How can a small protein grip a surface that mixes oily side chains with charged ones? This site on the bacterial transcriptional regulator MraZ combines aromatic and aliphatic patches with exposed backbone, arginines and glutamates. A binder must cover the nonpolar parts while finding partners for any polar groups it shields from water. Every structure and binding outcome here is computed, and none comes from an experiment.

The target sequence: MTAIIGQYEYTLDPKNRVVVPPSYRNALIGEKGAHFILAIGQDGCLRLFLPSQWDRLVSEARTLTQEVQDKEKARAARRYLFASAVEAPLDEQGRILVPSNLKEIAALKKDVVIVGAGTWMELWAQERWTKYHKSAAAPAFTDLSKDLDI

The starting design, a three-helix minibinder of 65 residues: SEKREEFKRLLRELLREAKRKFEEEGDEKKAAVYMVIASNALELYRLNVDRGIEFLEAVLEQISQ

Here is the predicted structure of the unmutated complex.
């Protein structure tokens, strides 16, 4: 498994398309995928998955749902997440289309930050990204470390 | 469990790297990326502890290059 870590400052064009970083485009081509999957992410972002990543996530989520019957709210939230996911094919210029409903949920405007977030990528509105990393400053790092009683 | 403790060790290592990027190198953007990754690792861990470990191992290997 190859990790993708980084940040790219891109723009959403007037037709709601955004360039996908070349390394991630190459990953899709390398697994002979027909499209990415674009879905709702955490903290108001969108997530852009390779098909292999999406299939594994769906399989893992299905298994968890079947094993834990008292997670009715969690099950409903996971079904909402999956129901909002869309196929995002790569066009000839290396771009994907962001549907209007996902654009609104993520508050995407012209300025978009694409984050290599481990093994998948995330699309963030610039304003939300700025708020996120300001709130995730050094005190938050310390607090998260202390809250590892999991 | 042994796997839970292993995940915690890996997560602490990632958080240490995030703190170093922020405090020592002034690289707020990279620190924020590492924090997103930490949050995602926790999400994956809650689905499957082995998946959380695998994810962090790949991330930390990439960071060390």
């Amino acid at each position: 498994m190859t990790a993708i870590i980084g940040q790219y400052e891109y723009t959403l064009d007037p037709k709601n398309r955004v360039v996908v970083p070349p390394s991630y485009r190459n990953a899709l081509i390398g697994e002979k995928g027909a499209h990415f999957i674009l879905a709702i992410g955490q903290d108001g972002c969108l997530r852009l998955f390779l098909p292999s990543q999406w299939d594994r996530l769906v399989s893992e989520a299905r298994t968890l749902t079947q094993e834990v019957q008292d997670k009715e709210k969690a099950r409903a939230a996971r079904r909402y997440l999956f129901a909002s996911a869309v196929e995002a094919p790569l066009d000839e210029q290396g771009r994907i289309l962001v549907p209007s409903n996902l654009k609104e949920i993520a508050a995407l405007k012209k300025d978009v930050v694409i984050v290599g977030a481990g093994t998948w990528m995330e699309l963030w509105a610039q304003e939300r990204w700025t708020k996120y990393h300001k709130s995730a400053a050094a005190p938050a790092f310390t607090d998260l470390s202390k809250d590892l009683d999991i | 469990s042994e796997k839970r403790e292993e995940f915690k060790r890996l997560l602490r290592e990632l958080l240490r790297e995030a703190k170093r990027k922020f405090e020592e190198e002034g690289d707020e953007k990279k620190a924020a990326v590492y924090m997103v990754i930490a949050s995602n690792a926790l999400e994956l861990y809650r689905l499957n502890v082995d998946r959380g470990i695998e994810f962090l191992e790949a991330v930390l290997e990439q960071i060390s290059q």

Each candidate is made from the template, meaning the best design so far. Edits are always in the binder.

## Candidate 1

The binder's Lys8 hydrogen-bonds to the backbone of target Leu148 and touches Ile150, while its Val33 rests on target Val115 and Trp129. What does p.Lys8Val + p.Val33Phe do?

The pair is predicted to destabilize the complex greatly. No reliable bound arrangement emerges, so there are no new contacts to interpret, and this candidate cannot separate the two edits.

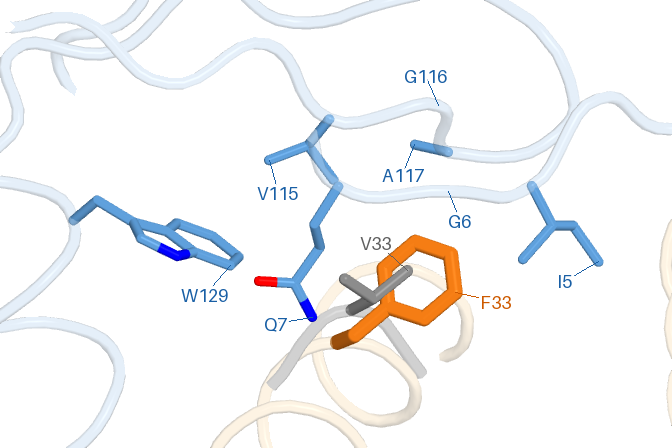
Edit p.Val33Phe near target Val115 and Trp129, with the old side chain gray, the new one orange and target residues blue. Each close-up shows one of several predicted models, with close polar atoms joined by dashes; the text goes by what most predictions agree on, which may be fewer bonds.

## Candidate 2

On binder helix 2, Ala32 meets target Trp129 and His133, and Leu47 grazes the target helix spanning Leu57 to Leu64. How does p.Ala32Ile + p.Leu47Met fare?

Predicted affinity is about the same, and the template stays. Ile32 adds target Tyr132 and Ala137, and Met47 settles against target Leu57, Glu60 and Leu64. Losses elsewhere, including binder Val33's contact with target Trp129, may offset these gains.

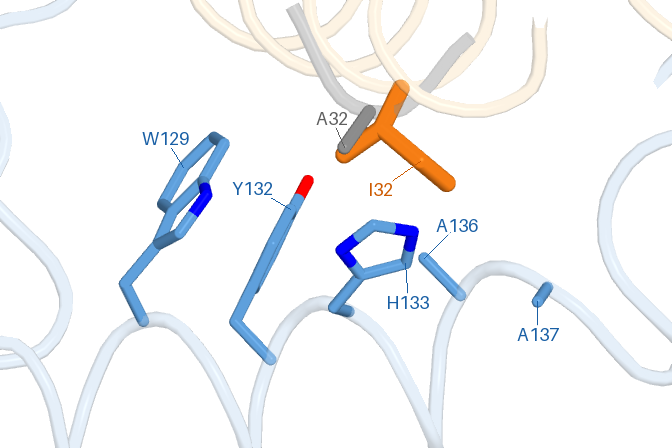
Edit p.Ala32Ile beside target Trp129, Tyr132, His133 and Ala137.

## Candidate 3

Glu28, on binder helix 2, only brushes target His133. What follows from p.Glu28Ser?

The edit is predicted to stabilize the complex, and this candidate becomes the template. Ser28 hydrogen-bonds to His133, probably because its short side chain places a hydroxyl where the longer glutamate cannot easily position its carboxylate.

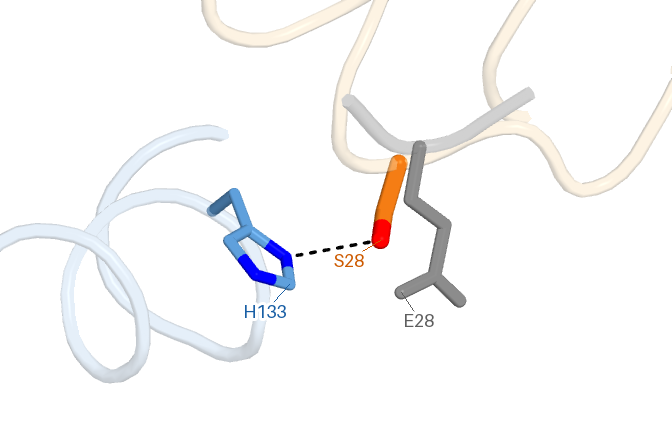
Edit p.Glu28Ser beside target His133.

## Candidate 4

Binder Lys29 touches target Gln7 and His133 and forms a salt bridge with Glu9. Binder Ala32 lies against target Trp129, Tyr132 and His133. What is the effect of p.Lys29Arg + p.Ala32His?

Predicted affinity is much lower. Arg29 keeps only the salt bridge, His32 keeps alanine's neighbors, and binder Met35 loses target Ala140 and Leu144. A rigid ring at 32 may displace the helix, although either edit could contribute.

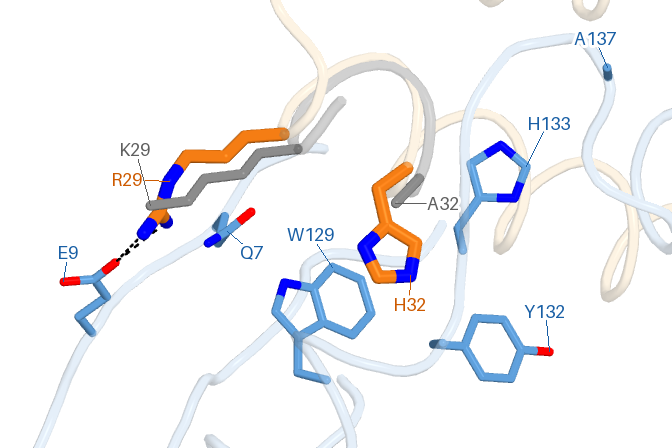
Edits p.Lys29Arg + p.Ala32His near target Gln7, Glu9, Trp129, Tyr132 and His133.

## Candidate 5

Binder Val33 sits against target Val115 and Trp129. What happens with p.Val33Phe alone?

It is predicted to destabilize the complex severely, leaving the binder without a dependable placement. The space between the target's strand and helix probably fits valine but not a phenyl ring. This edit could therefore be enough to explain candidate 1.

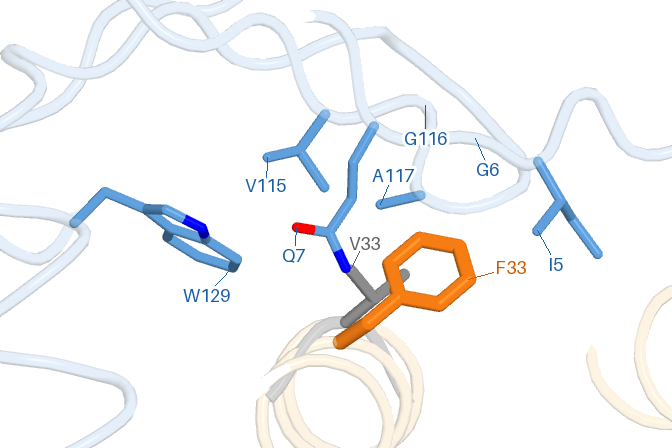
Edit p.Val33Phe among target Ile5, Gln7, Val115 and Trp129.

## Candidate 6

Binder Ala31 skims target Phe141. Binder Asn40 hydrogen-bonds to target Arg47, Glu122 and the Ala117 backbone, and leans on Trp120. Where does p.Ala31Ser + p.Asn40Glu lead?

It leads to far lower predicted affinity. Ser31 remains marginal, while Glu40 trades the original hydrogen bonds for ones to target Thr119 and Trp120 and lies close to Glu122. Repulsion between the carboxylates and loss of the amide's network are plausible causes, though neither edit is tested alone.

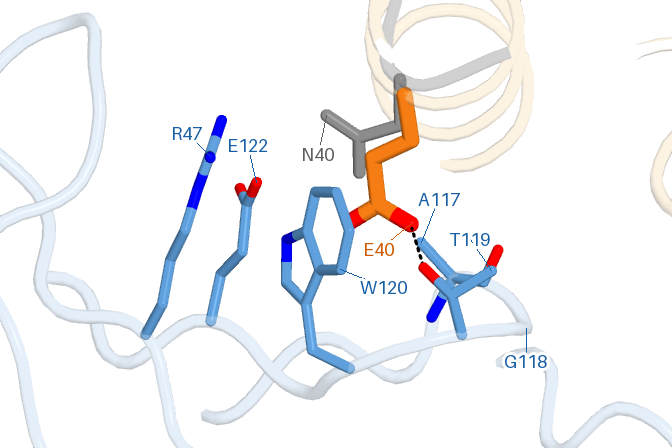
Edit p.Asn40Glu among target Arg47, Ala117, Thr119, Trp120 and Glu122.

## Candidate 7

Val36 on binder helix 2 contacts target Trp129 and Tyr132, and Val59 on helix 3 contacts target Ile5. How does the complex respond to p.Val36Tyr + p.Val59Leu?

A large destabilization is predicted, and the binder's position becomes uncertain. Tyrosine's stiff ring may crowd the target's aromatics, or leucine may fit poorly against Ile5, but there are no contacts to settle the matter.

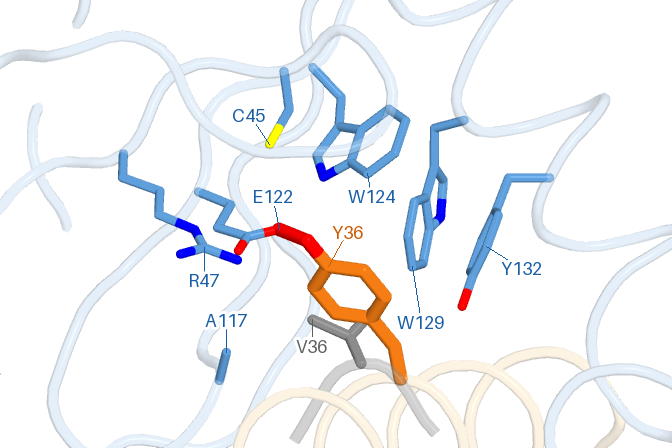
Edit p.Val36Tyr near target Glu122, Trp124, Trp129 and Tyr132.

## Candidate 8

Glu54, on binder helix 3, touches target Met1 and pairs its charge with Arg56. What comes of p.Glu54Trp?

Predicted affinity is lower. Trp54 still touches Met1 but cannot form the salt bridge, and binder Asn40 loses its bond to the target's Ala117 backbone. Charge pairing seems more useful here than extra nonpolar surface.

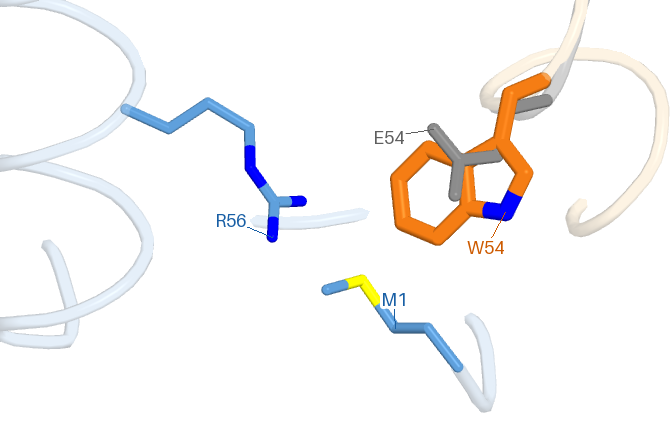
Edit p.Glu54Trp beside target Met1 and Arg56.

## Candidate 9

The binder's Val59 and Ile63 both rest on target Ile5. What does p.Val59Phe + p.Ile63Asp bring?

Together the edits are predicted to destabilize the complex strongly. Phe59 stays on Ile5, but Asp63 has no lasting partner, and binder Gln62 also leaves Ile5. Poorer nonpolar cover for that residue is a likely cost, and added bulk at 59 may share the blame.

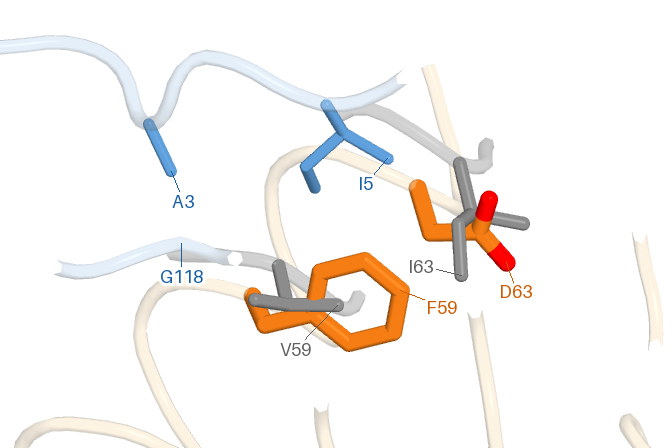
Edits p.Val59Phe + p.Ile63Asp near target Ala3, Ile5 and Gly118.

## Candidate 10

Binder Ser28 hydrogen-bonds to target His133, and binder Ile37 covers target Ile5, Ala117 and Gly118. How does p.Ser28Asp + p.Ile37Ser compare?

It has lower predicted affinity than the template. Asp28 keeps the histidine bond. Ser37 gives up Ile5 and Gly118 and bonds to the Ala117 backbone, which binder Asn40 no longer does. Lost packing with no net gain in hydrogen bonding may explain the drop, though Asp28 is not cleared.

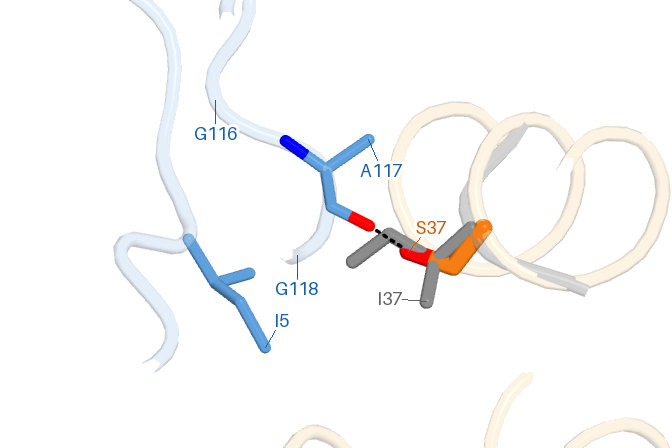
Edit p.Ile37Ser beside target Ile5, Ala117 and Gly118.

## Candidate 11

Phe55, on binder helix 3, lies over the target loop at Gly118 and Thr119. What does the added hydroxyl of p.Phe55Tyr do?

Predicted affinity hardly moves, and the edit is not kept. Tyr55 shifts to target Ala117 and bonds to its backbone, while binder Asn40 loses its own bond there. One interaction apparently replaces another.

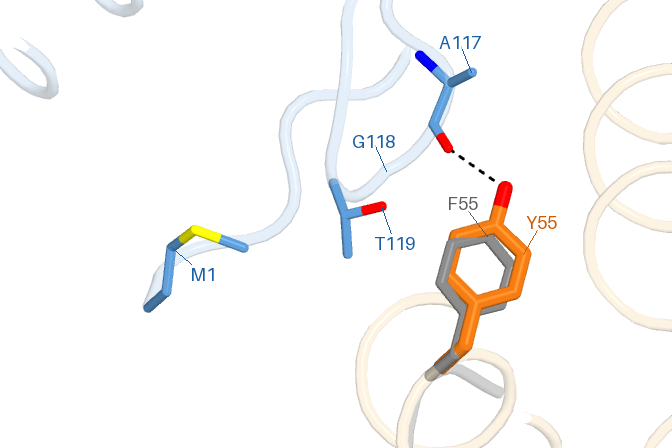
Edit p.Phe55Tyr near target Ala117, Gly118 and Thr119.

## Candidate 12

Binder Lys29 runs along target Gln7 and His133 and forms a salt bridge with Glu9. What results from p.Lys29Met?

The edit is predicted to destabilize the complex. Met29 preserves the packing without the salt bridge, and binder Phe22 loses target Ala138. Since methionine is similar in shape, the missing positive charge is the likely reason.

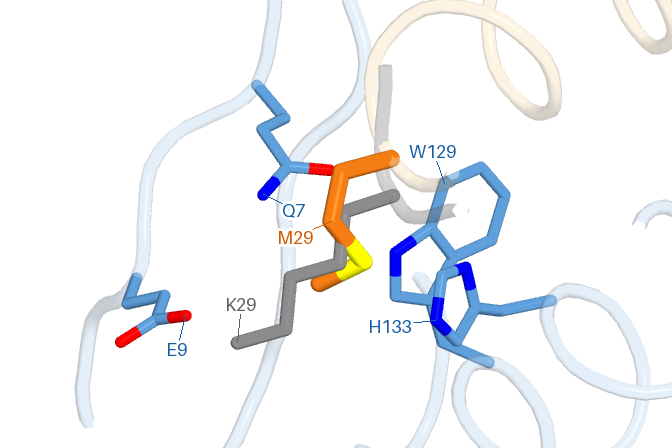
Edit p.Lys29Met beside target Gln7, Glu9 and His133.

## Candidate 13

Binder Lys8 touches target Leu148. Arg51, on binder helix 3, lies against both target Glu60, which attracts it, and Arg56, which repels it. How does p.Lys8Glu + p.Arg51Trp turn out?

Predicted affinity is higher, and both edits enter the template. Glu8 scarcely reaches Leu148, while Trp51 spreads over target Arg56, Leu57 and Glu60. Binder Asn48 gains a hydrogen bond to target Glu60, and binder Phe55 reaches target Trp120. Broader packing and relief from repulsion plausibly help, but the gain belongs to the pair.

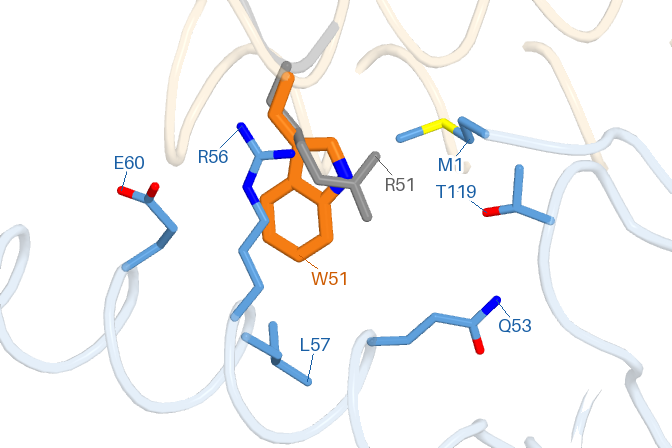
Edit p.Arg51Trp near target Arg56, Leu57 and Glu60.

## Candidate 14

Binder Val36 nestles against target Trp129 and Tyr132. What is the consequence of p.Val36Arg?

Predicted stability is essentially unchanged, so valine stays. Arg36 retains both aromatic neighbors and adds target Trp124, salt bridges to Asp43 and Glu122, and a bond to the Gln42 backbone. Meanwhile, binder Tyr34 and Val59 lose target Ile5, and binder Phe55 loses target Trp120. Arginine's flexibility probably lets it fit, with these losses and the cost of shedding water cancelling the benefit.

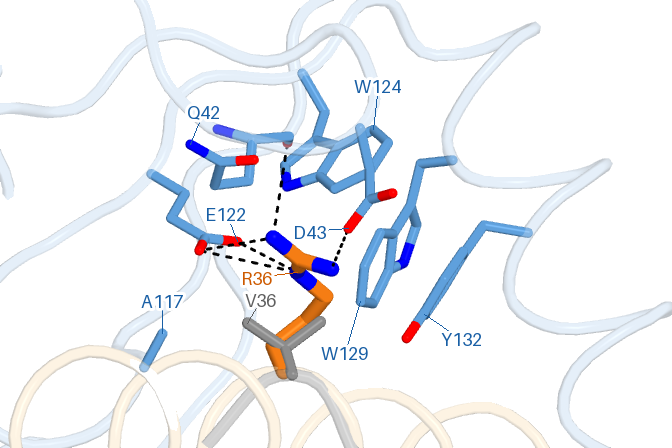
Edit p.Val36Arg among target Gln42, Asp43, Glu122, Trp129 and Tyr132.

## Candidate 15

In this template, binder Lys29 touches target Gln7 and His133 without bridging to Glu9. Binder Ala32 still faces target Trp129, Tyr132 and His133. What does p.Lys29Asn + p.Ala32Phe yield?

Predicted affinity falls sharply. Asn29 hardly reaches lysine's partners. Phe32 adds target Ala137, but binder Ser28, Val33 and Val36 lose their links to target His133, Trp129 and Tyr132, respectively. The ring may wedge the helices apart, although, as in candidate 4, position 29 changes too.

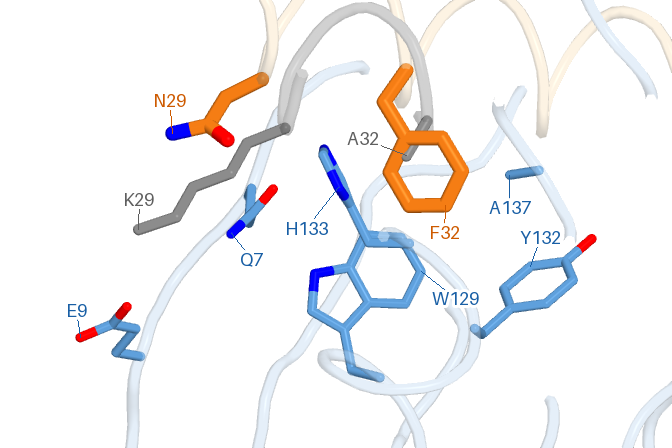
Edits p.Lys29Asn + p.Ala32Phe near target Gln7, Trp129, Tyr132 and His133.

## Candidate 16

Gln62, near the binder's C terminus, contacts target Ala3 and Ile5. How does p.Gln62Ala perform?

Its predicted affinity is similar to that of the template, which is retained. Ala62 makes only glancing contact with those residues, and binder Met35 gains target Ala137. The glutamine probably contributes little at this edge.

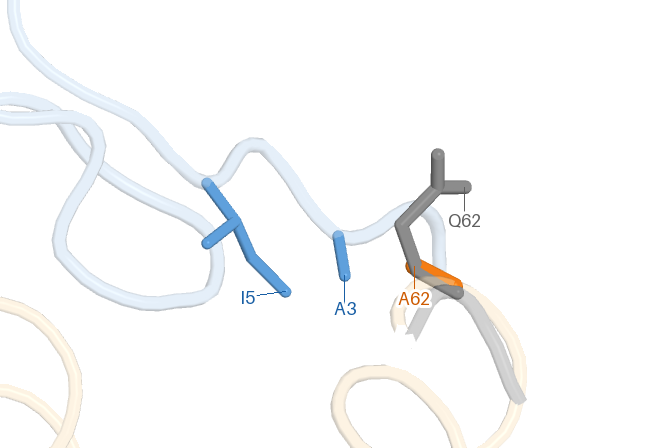
Edit p.Gln62Ala beside target Ala3 and Ile5.

## Candidate 17

Binder Lys29 lies along target Gln7 and His133, and binder Glu43 forms a salt bridge with target Arg47. What happens with p.Lys29Arg + p.Glu43Gln?

The combination is predicted to destabilize the complex. Arg29 keeps its packing and bridges to target Glu9, while Gln43 exchanges its salt bridge for hydrogen bonds to target Gln42 and Arg47. Binder Tyr34, Ile37 and Phe55 each lose some packing. Those losses or the missing charge at 43 may be responsible, but the edits are not isolated.

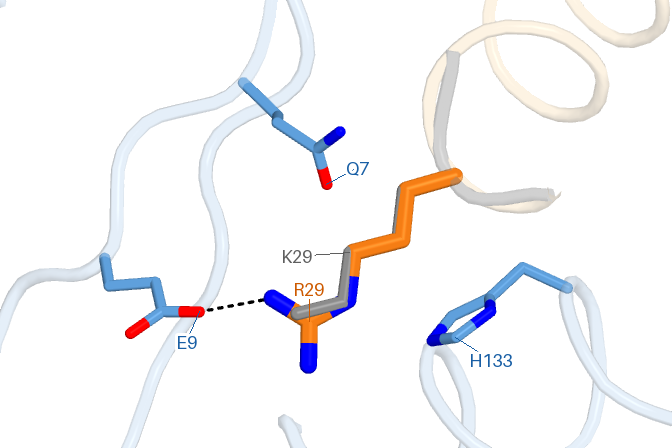
Edit p.Lys29Arg beside target Gln7, Glu9 and His133.

## The resulting design

Candidate 13 is the best overall. It carries p.Lys8Glu + p.Glu28Ser + p.Arg51Trp, and its predicted affinity is far higher than the starting design's, with a confidently modelled interface.

Its sequence: SEKREEFERLLRELLREAKRKFEEEGDSKKAAVYMVIASNALELYRLNVDWGIEFLEAVLEQISQ

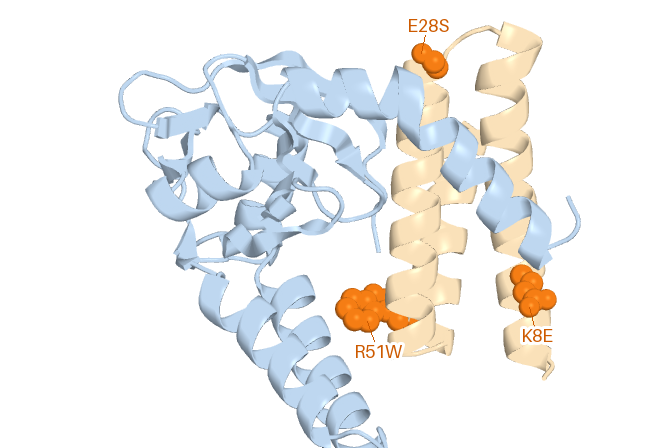
The whole final complex, with the target pale blue, the binder pale orange and side chains that differ from the start as orange spheres.

## What MraZ wants from a binder

The predictions favor a compact nonpolar face on binder helix 2. Ala32, Val33 and Val36 fit around target Trp129, while binder Ile37, Val59 and Ile63 cover target Ile5. On helix 3, they favor aromatic side chains at 55, over the target's loop, and at 51, against its helix, although Trp51 is tested only alongside Glu8.

The favored polar residues each have a matching target partner: binder Ser28 with His133, binder Asn40 with Arg47, Glu122 and the Ala117 backbone, and binder Glu54 with Arg56. Lysine at 29 and, less certainly, glutamate at 43 also appear worth keeping.

The predictions argue against phenylalanine at 33, methionine at 29 and tryptophan at 54. Paired edits also cast doubt on rings at 32, 36 and 59, acids at 40 and 63, and serine at 37. Extra contacts, such as those of binder Arg36, offer little predicted benefit when they come at the expense of existing packing.